# Antibody Fv variants against a Rhodospirillales SDR family oxidoreductase

Target, an SDR family NAD(P)-dependent oxidoreductase (possibly one domain of it): MKDFAGKTVIVTGAASGFGKATATRFHEKGASVVLVDKDAETLKSVAEQFADNALAITCDVSDPEAVEQMFSRAIGHCHRAFRAA

Starting Fv, with heavy and light chains each numbered sequentially: VH: QVQLQESGPGLVKPSETLSLTCTVSGGSISSGYAWWGWIRQPPGKGLEWIGSINHGGNTNYNPSLKSRVTISVDTSKNQFSLKMNSMTAADTAVYYCARALVEIIGDDIIIFYGALEYWGQGTLVTVSS VL: QSALTQPPSVSGAPGQRVAISCTGSSANIGGGNGVHWYQQLPRTAPKLLIYGGSNRPSGVPDRFSGSQSGTSASLVITGLQPEDEADYFCQSRDYSINGGVFGTGTKVTVL

In silico complex, binder last:
Amino acid sequence: MKDFAGKTVIVTGAASGFGKATATRFHEKGASVVLVDKDAETLKSVAEQFADNALAITCDVSDPEAVEQMFSRAIGHCHRAFRAA
Amino acid sequence: QVQLQESGPGLVKPSETLSLTCTVSGGSISSGYAWWGWIRQPPGKGLEWIGSINHGGNTNYNPSLKSRVTISVDTSKNQFSLKMNSMTAADTAVYYCARALVEIIGDDIIIFYGALEYWGQGTLVTVSS
Amino acid sequence: QSALTQPPSVSGAPGQRVAISCTGSSANIGGGNGVHWYQQLPRTAPKLLIYGGSNRPSGVPDRFSGSQSGTSASLVITGLQPEDEADYFCQSRDYSINGGVFGTGTKVTVL
Repeated sequence: MKDFAGKTVIVTGAASGFGKATATRFHEKGASVVLVDKDAETLKSVAEQFADNALAITCDVSDPEAVEQMFSRAIGHCHRAFRAA
Repeated sequence: QVQLQESGPGLVKPSETLSLTCTVSGGSISSGYAWWGWIRQPPGKGLEWIGSINHGGNTNYNPSLKSRVTISVDTSKNQFSLKMNSMTAADTAVYYCARALVEIIGDDIIIFYGALEYWGQGTLVTVSS
Repeated sequence: QSALTQPPSVSGAPGQRVAISCTGSSANIGGGNGVHWYQQLPRTAPKLLIYGGSNRPSGVPDRFSGSQSGTSASLVITGLQPEDEADYFCQSRDYSINGGVFGTGTKVTVL
């Protein structure tokens, strides 16, 4: 049984090897994944490995204003991207 | 505008290997985020996903076909290909190549839906002795 | 391998509303996976109509709409036109196979 079906998981540091592996495991267990990293080029390379149910956001999580904007945008886009309502 | 065109033989003998190529124009496999797929449709029947590949050569295959299928990409020719071994009459179908939808919002959000946005015209492959 | 279940056919007169159901399971539609819809006119390739449950690509008329709830989805065509006579397929991610699964298809007949 997949433990994460219907869930959306936000992975910060997603451009790192650990972040990539974490996102991959959740996605394989049925999650939609939100991939967050300040390294836009490495994030792009990681994000391209997901064929569906993935959203990548370039964001510096050490910046509180950027984090607030990231959560606001991610919630709206996740509702549109992963569930119709 | 991205365009896809399938090419390859329309007739394959039983037990032989099907080899198809999809040529992409109006866009580049190597410069995009997209996944590229193969889909088939037996005459008068529904659609079946075969498998998909990205520019880096990563593949996902339909488990029911995985033992017989290889998908590859040649970014220098802007092409990707399907090989399917051990063909039988049940494999007679129209074969399509397609590109999956990727939505880019601003400069910082990329969304991978898995929907197939662009399709080739399809090529009929008949398996007959 | 599983398929999403659709009625084999629906029909309507020009100007009427038709709805096409797409029924899946917790591994696909019920797992929070947005449903995609394709129109296939006779002897042509499928064309994307709806993606991610309810989004329309540019150029698709707003008389086509999609929705989903639980393990089911619906495509609605309002103001039915003669050119809407086609086969319609739904599609969803199915995480048990790490790939997409299509519906069985619905033929829409315009009376």

All structures and binding outcomes here are computed predictions, not measurements.

## The CDR3 loops

The first variant changes heavy isoleucine 111 to threonine and heavy phenylalanine 112 to glutamate. Ile111 packs on target Leu55 and His77. Phe112 lies against target Ala47, Glu48, Asp52 and Ala54, and its backbone pairs with Asn53 and Ala54. Incorporating both is predicted to reduce affinity sharply, so the starting design remains the template, the best design so far. No reliable pose emerges. Lost hydrophobic surface or a new acid beside the target's acids could be responsible.

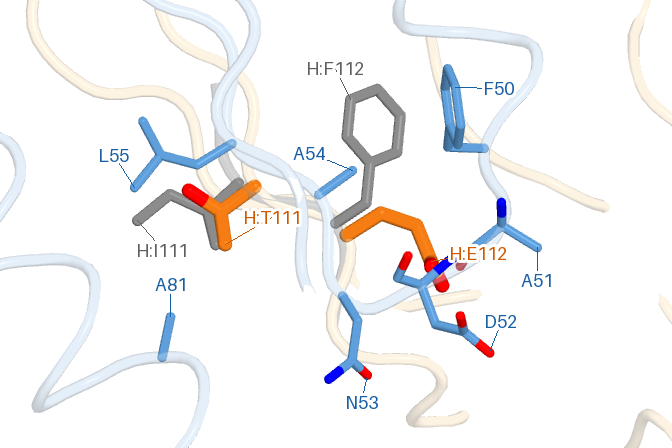
Heavy isoleucine 111 to threonine and phenylalanine 112 to glutamate, laid onto the template's pose, with old side chains gray, new ones orange and target residues, including Asp52 and Leu55, blue. Each close-up shows one of several predicted models, with close polar atoms joined by dashes; some don't hold up in repeat predictions, and the text doesn't count them.

The next variant changes heavy phenylalanine 112 to lysine and light tyrosine 95, which rests on target Ala5 and Gly30, to phenylalanine. Compared with the template, the pair is predicted to enhance affinity, and it becomes the new template. Light Phe95 keeps the same contacts. Heavy Lys112 retains the backbone pairing and adds hydrogen bonds to the backbone of target Ala47 and Phe50. An amine plausibly suits these carbonyls at a helix end, though either substitution could contribute.

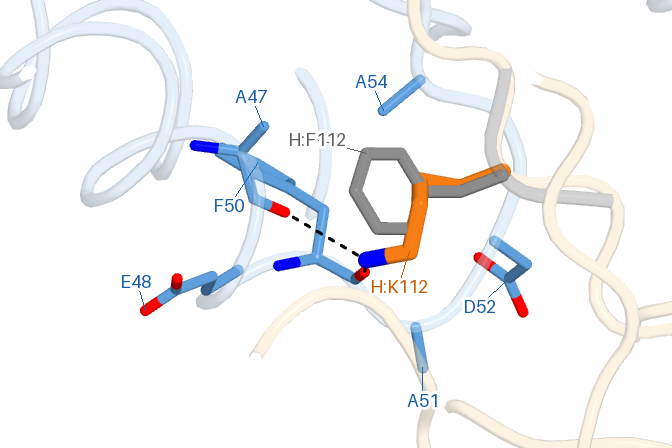
Heavy phenylalanine 112 to lysine, with target Ala47, Phe50 and Asp52.

## The CDR2 loops and heavy CDR3

Light glycine 53, which grazes target Arg83, changes to proline. Computationally, this variant binds comparably to the template, which stays. Pro53 only brushes target Arg80, so there seems to be little contact to gain or lose.

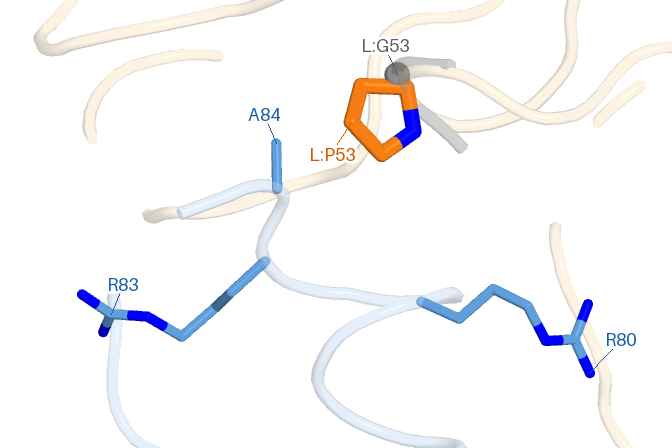
Light glycine 53 to proline, with target Arg80 and Arg83.

Heavy asparagine 60, in faint contact with target Ala51, changes to serine, and heavy tyrosine 113 to leucine. Tyr113 hydrogen-bonds to target Arg80 and packs on Ala81. Following these substitutions, the binder is expected to bind less tightly, and neither is kept. Ser60 has no lasting contact. Leu113 packs on target Ala81 and Phe82 without the hydrogen bond, and heavy Lys112 loses its packing on Asp52 and Ala54. The ring may help seat the loop.

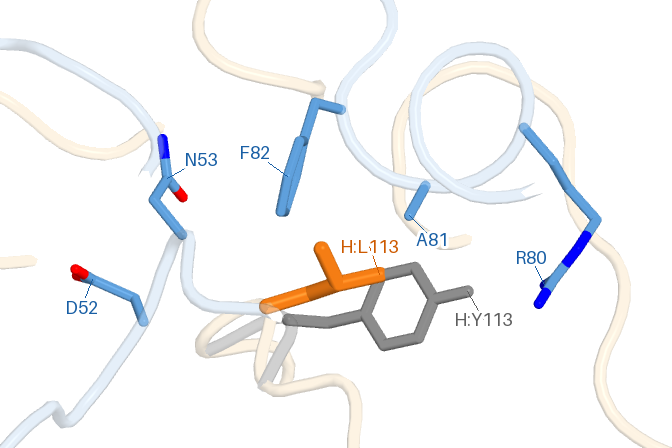
Heavy tyrosine 113 to leucine, with target Arg80, Ala81 and Phe82.

Heavy isoleucine 110, whose backbone pairs with target Ala56, changes to phenylalanine. Heavy glycine 114, just within reach of target Ala51 and Asp52, changes to valine. Incorporating the two is predicted to reduce affinity, and the template stands. Phe110 keeps the pairing and packs on Ala56, while Val114 packs on Asp52. The added contacts do not explain the decline.

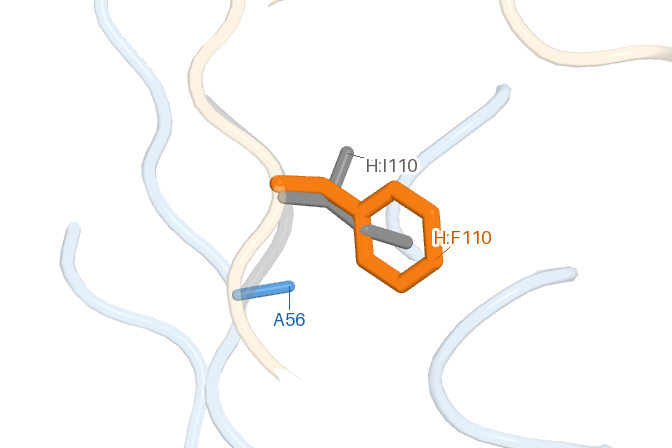
Heavy isoleucine 110 to phenylalanine, with target Ala56.

## The CDR1 loops

Light asparagine 33, hydrogen-bonded to target Asn53, changes to aspartate. Compared with the template, this substitution is predicted to reduce affinity greatly, and it is dropped. The hydrogen bond survives. Since the two side chains have nearly the same shape, the likely cause is the negative charge, perhaps too near target Asp52.

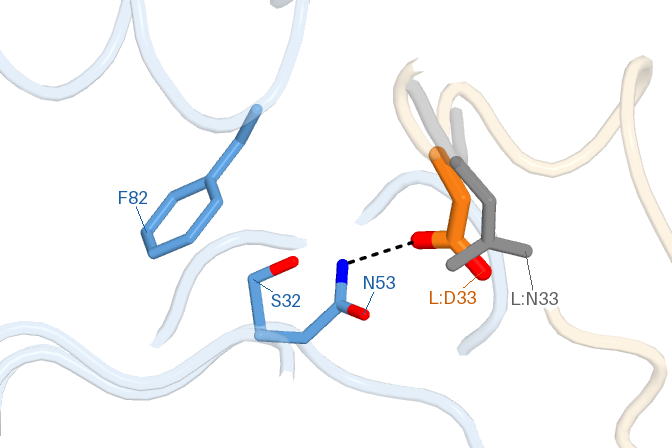
Light asparagine 33 to aspartate, with target Ser32, Asn53 and Phe82.

Light asparagine 33 next changes to tyrosine, while heavy tyrosine 33, which packs on target Lys44, changes to leucine. Computationally, this variant binds more favorably than the template and replaces it. Heavy Leu33 still packs on Lys44. Light Tyr33 packs on target Gly30 and hydrogen-bonds to its backbone, and heavy Ile109 gains contact with target His77. The longer, uncharged side chain may help by reaching the Gly30 loop, but its effect is not isolated.

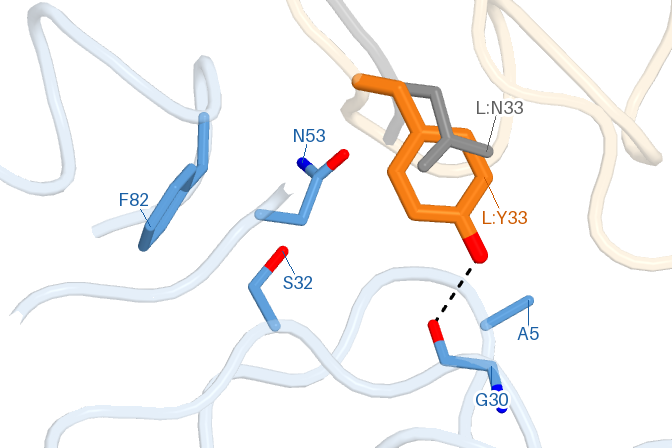
Light asparagine 33 to tyrosine, with target Gly30 and Asn53.

## The tip of heavy CDR3 and light CDR2

Heavy isoleucine 109, lying on target Leu55, Arg73 and His77, changes to tyrosine. Following this substitution, the binder is expected to bind about as tightly as the template, which is retained. The ring also reaches target Ile57, but heavy Asp108 loses its salt bridge to Arg73. The two effects may cancel.

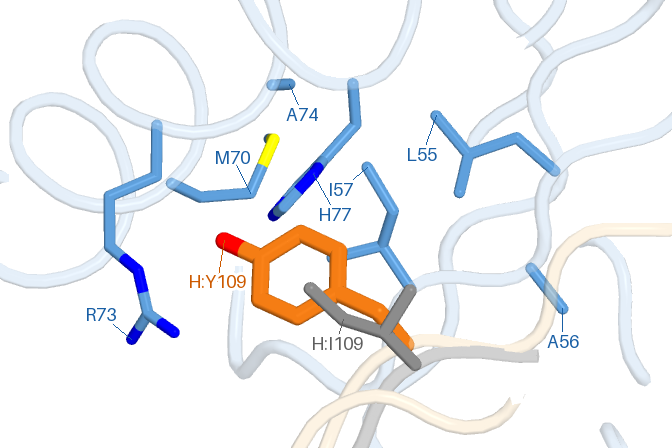
Heavy isoleucine 109 to tyrosine, with target Leu55, Ile57, Arg73 and His77.

Heavy aspartate 108, which has that salt bridge and a backbone bond to target Thr58, changes to leucine. Light glycine 53, at the fringe of target Arg83, changes to tyrosine. Incorporating both is predicted to reduce affinity, so neither carries forward. Leu108 keeps the backbone bond and packs on Thr58 but cannot form a salt bridge. Tyr53 makes new contacts from target Arg80 to Arg83, while light Gln68 loses Arg83. The missing charge or a disturbed target tail could account for the result.

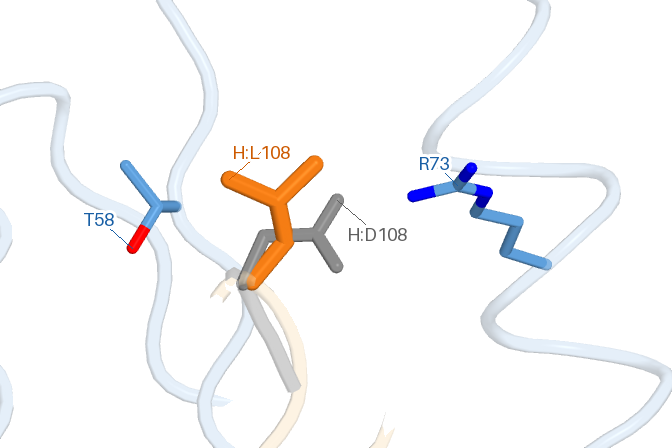
Heavy aspartate 108 to leucine, with target Thr58 and Arg73.

## The heavy loops along the target's helices

Heavy leucine 33, on target Lys44, changes to isoleucine, and heavy glycine 114, skimming target Ala51 and Asp52, to lysine. Compared with the template, the pair is predicted to preserve affinity and is not adopted. Ile33 holds the Lys44 contact, and Lys114 forms a salt bridge with Asp52. Losses elsewhere may offset this: heavy Tyr113 releases target Arg80, and light Arg93 loses its packing on His27 and its bond to Ala31.

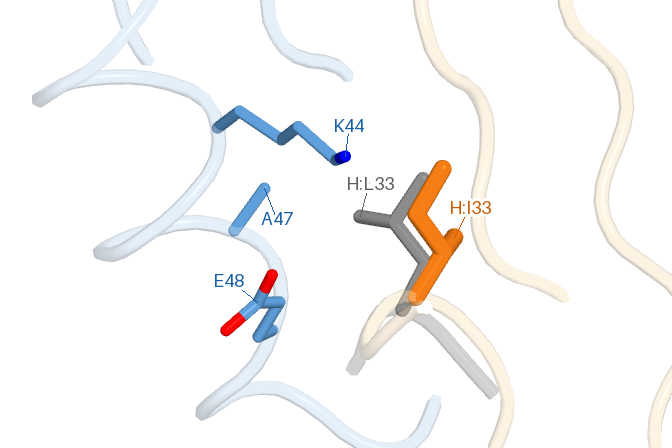
Heavy leucine 33 to isoleucine, with target Lys44, Ala47 and Glu48.

Heavy serine 31, marginally touching target Glu48, changes to threonine. Heavy isoleucine 111, on target Leu55 and His77, changes to leucine. Computationally, binding is comparable, and the template stays. Both positions keep their contacts, as might be expected of such similar side chains, although heavy Ile109 slips off His77.

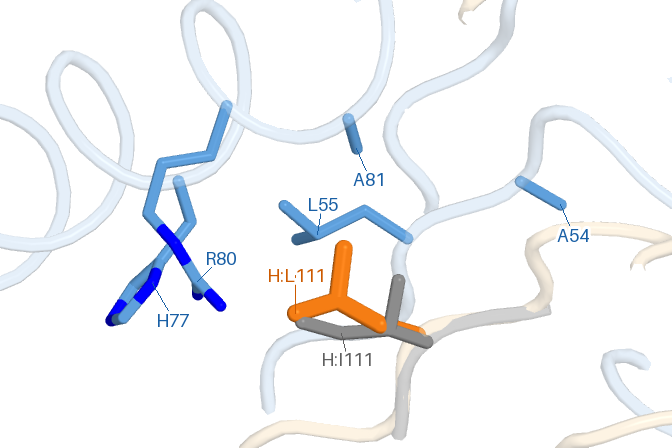
Heavy isoleucine 111 to leucine, with target Leu55 and His77.

Heavy asparagine 58, which grazes target Gln49, changes to serine. Heavy lysine 112, bonded to the backbone of target Ala47 and Phe50, reverts to phenylalanine. Following these substitutions, the binder is expected to bind less tightly, and both are discarded. Ser58 gains a hydrogen bond to Gln49, while Phe112 trades the amine's bonds for packing on Ala47 and Glu48. This fits a preference for lysine, although the serine could share responsibility.

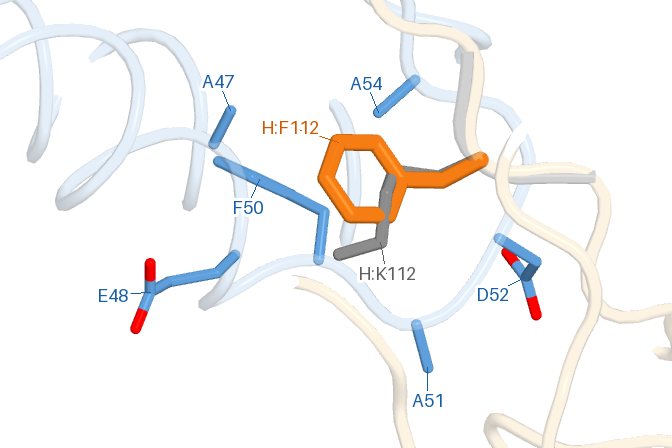
Heavy lysine 112 to phenylalanine, with target Ala47, Glu48 and Phe50.

Heavy glutamate 103, salt-bridged to target Arg80, changes to threonine. Incorporating it is predicted to leave affinity about the same, and the template is kept. Thr103 has no stable contact, and heavy Tyr113 also loses its bond to Arg80. These links appear to contribute little, perhaps because water competes for them.

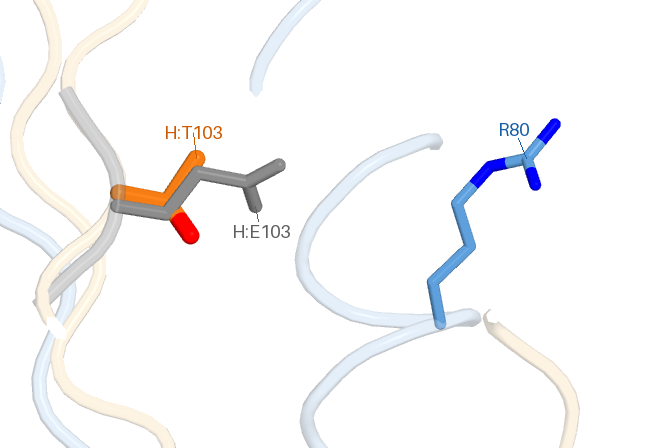
Heavy glutamate 103 to threonine, with target Arg80.

Heavy lysine 112, which also packs on target Asp52 and Ala54, changes to arginine. Compared with the template, this is predicted to reduce affinity, so lysine stays. Arg112 bonds to the backbone of target Ala47 but not Phe50, and packs on Ala47 and Glu48 instead. Heavy Trp35 loses its own bond to Phe50. Positive charge alone seems insufficient, and the broad guanidinium group probably fits less well.

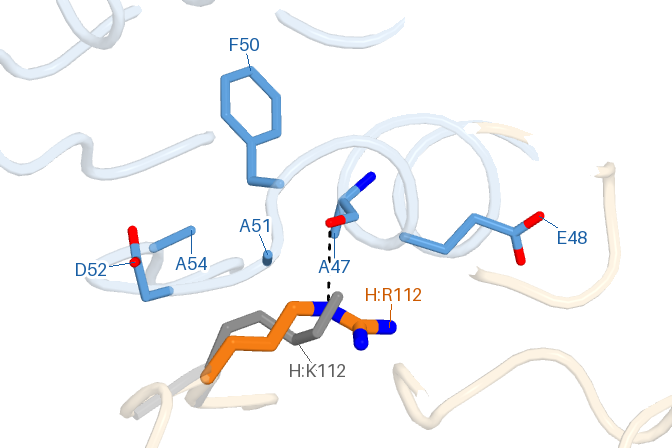
Heavy lysine 112 to arginine, with target Ala47, Glu48 and Phe50.

Heavy glycine 32, at the edge of target Glu48, changes to asparagine, while heavy isoleucine 111, on target Leu55 and His77, again changes to leucine. Computationally, this variant binds much like the template and does not replace it. Asn32 remains peripheral, and Leu111 covers the same patch, which apparently accepts either isomer.

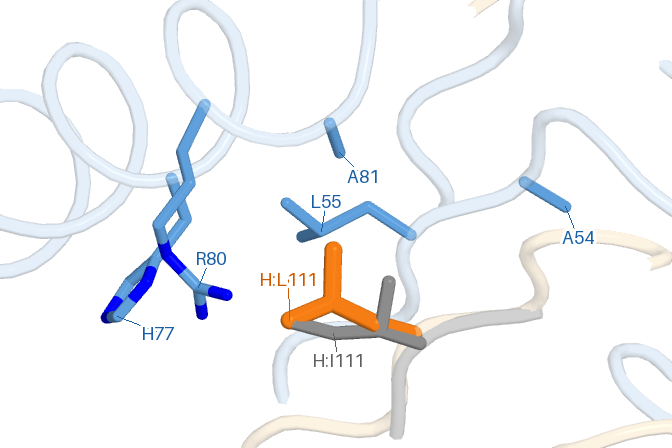
Heavy isoleucine 111 to leucine, with target Ala54, Leu55 and His77.

Heavy leucine 33, against target Lys44, changes to proline, and heavy tyrosine 113, on target Arg80 and Ala81, to valine. Following these substitutions, the binder is expected to bind less tightly, and the template stands. Pro33 shifts to target Glu48, and Val113 scarcely reaches the target. Given that the Arg80 bond seems dispensable, lost ring packing is a likelier cause, though proline may also distort heavy CDR1.

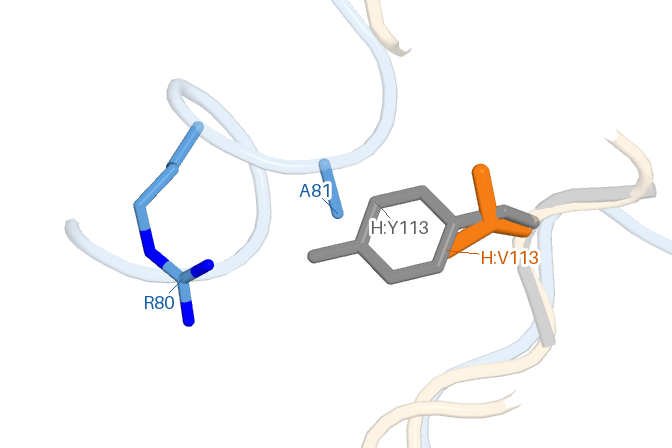
Heavy tyrosine 113 to valine, with target Arg80 and Ala81.

## Light CDR2 and the heavy CDR3 strand

Light proline 57, which has no steady contact with the target, changes to leucine. Incorporating it is predicted to boost affinity, and this variant becomes the template. Leu57 makes no steady contact either, and heavy Ile109 loses target His77. The contacts do not explain the gain, which may come indirectly from a less constrained loop.

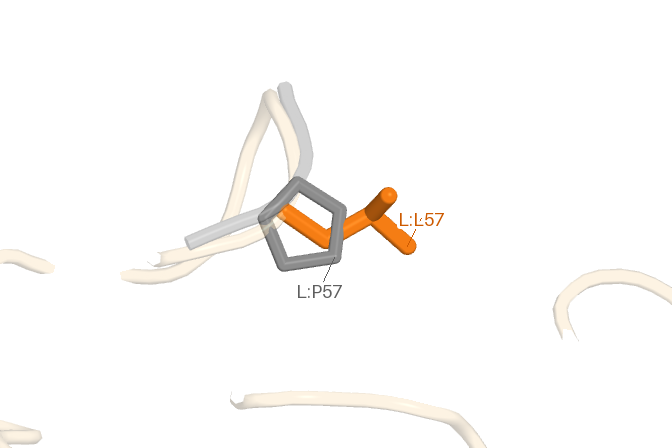
Light proline 57 to leucine, with no target residue close enough to draw.

Heavy lysine 112, still bonded to the backbone of target Ala47 and Phe50, changes to histidine. Compared with the template, this is predicted to reduce affinity severely, and it is rejected. His112 keeps the backbone pairing and the Asp52 contact but loses both side-chain hydrogen bonds. Heavy Tyr113 and light Asn55 also leave target Arg80. The short, mostly neutral ring probably cannot stand in for lysine's long-reaching amine.

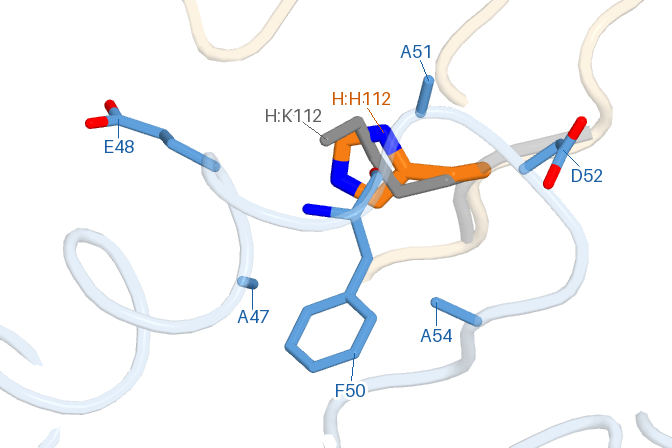
Heavy lysine 112 to histidine, with target Ala47, Phe50 and Asp52.

## The whole interface

The best design carries heavy Leu33 and Lys112 with light Tyr33, Leu57 and Phe95. It has a confidently modelled interface and is predicted to bind far better than the starting Fv.

Its sequence: VH: QVQLQESGPGLVKPSETLSLTCTVSGGSISSGLAWWGWIRQPPGKGLEWIGSINHGGNTNYNPSLKSRVTISVDTSKNQFSLKMNSMTAADTAVYYCARALVEIIGDDIIIKYGALEYWGQGTLVTVSS VL: QSALTQPPSVSGAPGQRVAISCTGSSANIGGGYGVHWYQQLPRTAPKLLIYGGSNRLSGVPDRFSGSQSGTSASLVITGLQPEDEADYFCQSRDFSINGGVFGTGTKVTVL

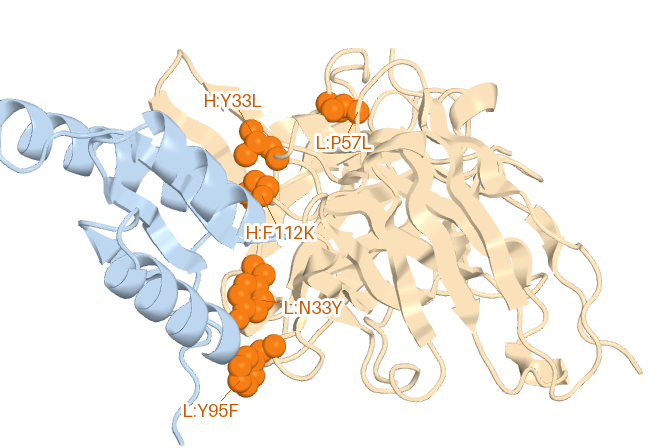
The final complex, with the target pale blue, the binder pale orange and side chains that differ from the start as orange spheres.

The predictions favor a heavy CDR3 that pairs its backbone with the target strand from Asn53 to Thr58. At heavy 112 they favor lysine, bonded to the backbone of target Ala47 and Phe50. Hydrophobic side chains suit target Leu55 and His77: isoleucine or tyrosine at heavy 109, and isoleucine or leucine at heavy 111. Tyrosine is the best-supported choice at heavy 113, as is an uncharged residue at light 33, where tyrosine reaches target Gly30. Leucine at light 57 is favored for unclear reasons. Heavy Trp35 on target Glu48 to Ala51 and light Arg93 on Asp52 also carry the modelled interface, but neither is varied.

The predictions argue against aspartate at light 33 and histidine or arginine at heavy 112. On evidence from paired substitutions only, they also disfavor threonine at heavy 111, glutamate or phenylalanine at heavy 112, and leucine or valine at heavy 113. Extra contacts alone do not reliably improve predicted affinity, and the salt bridge to target Arg80 appears optional.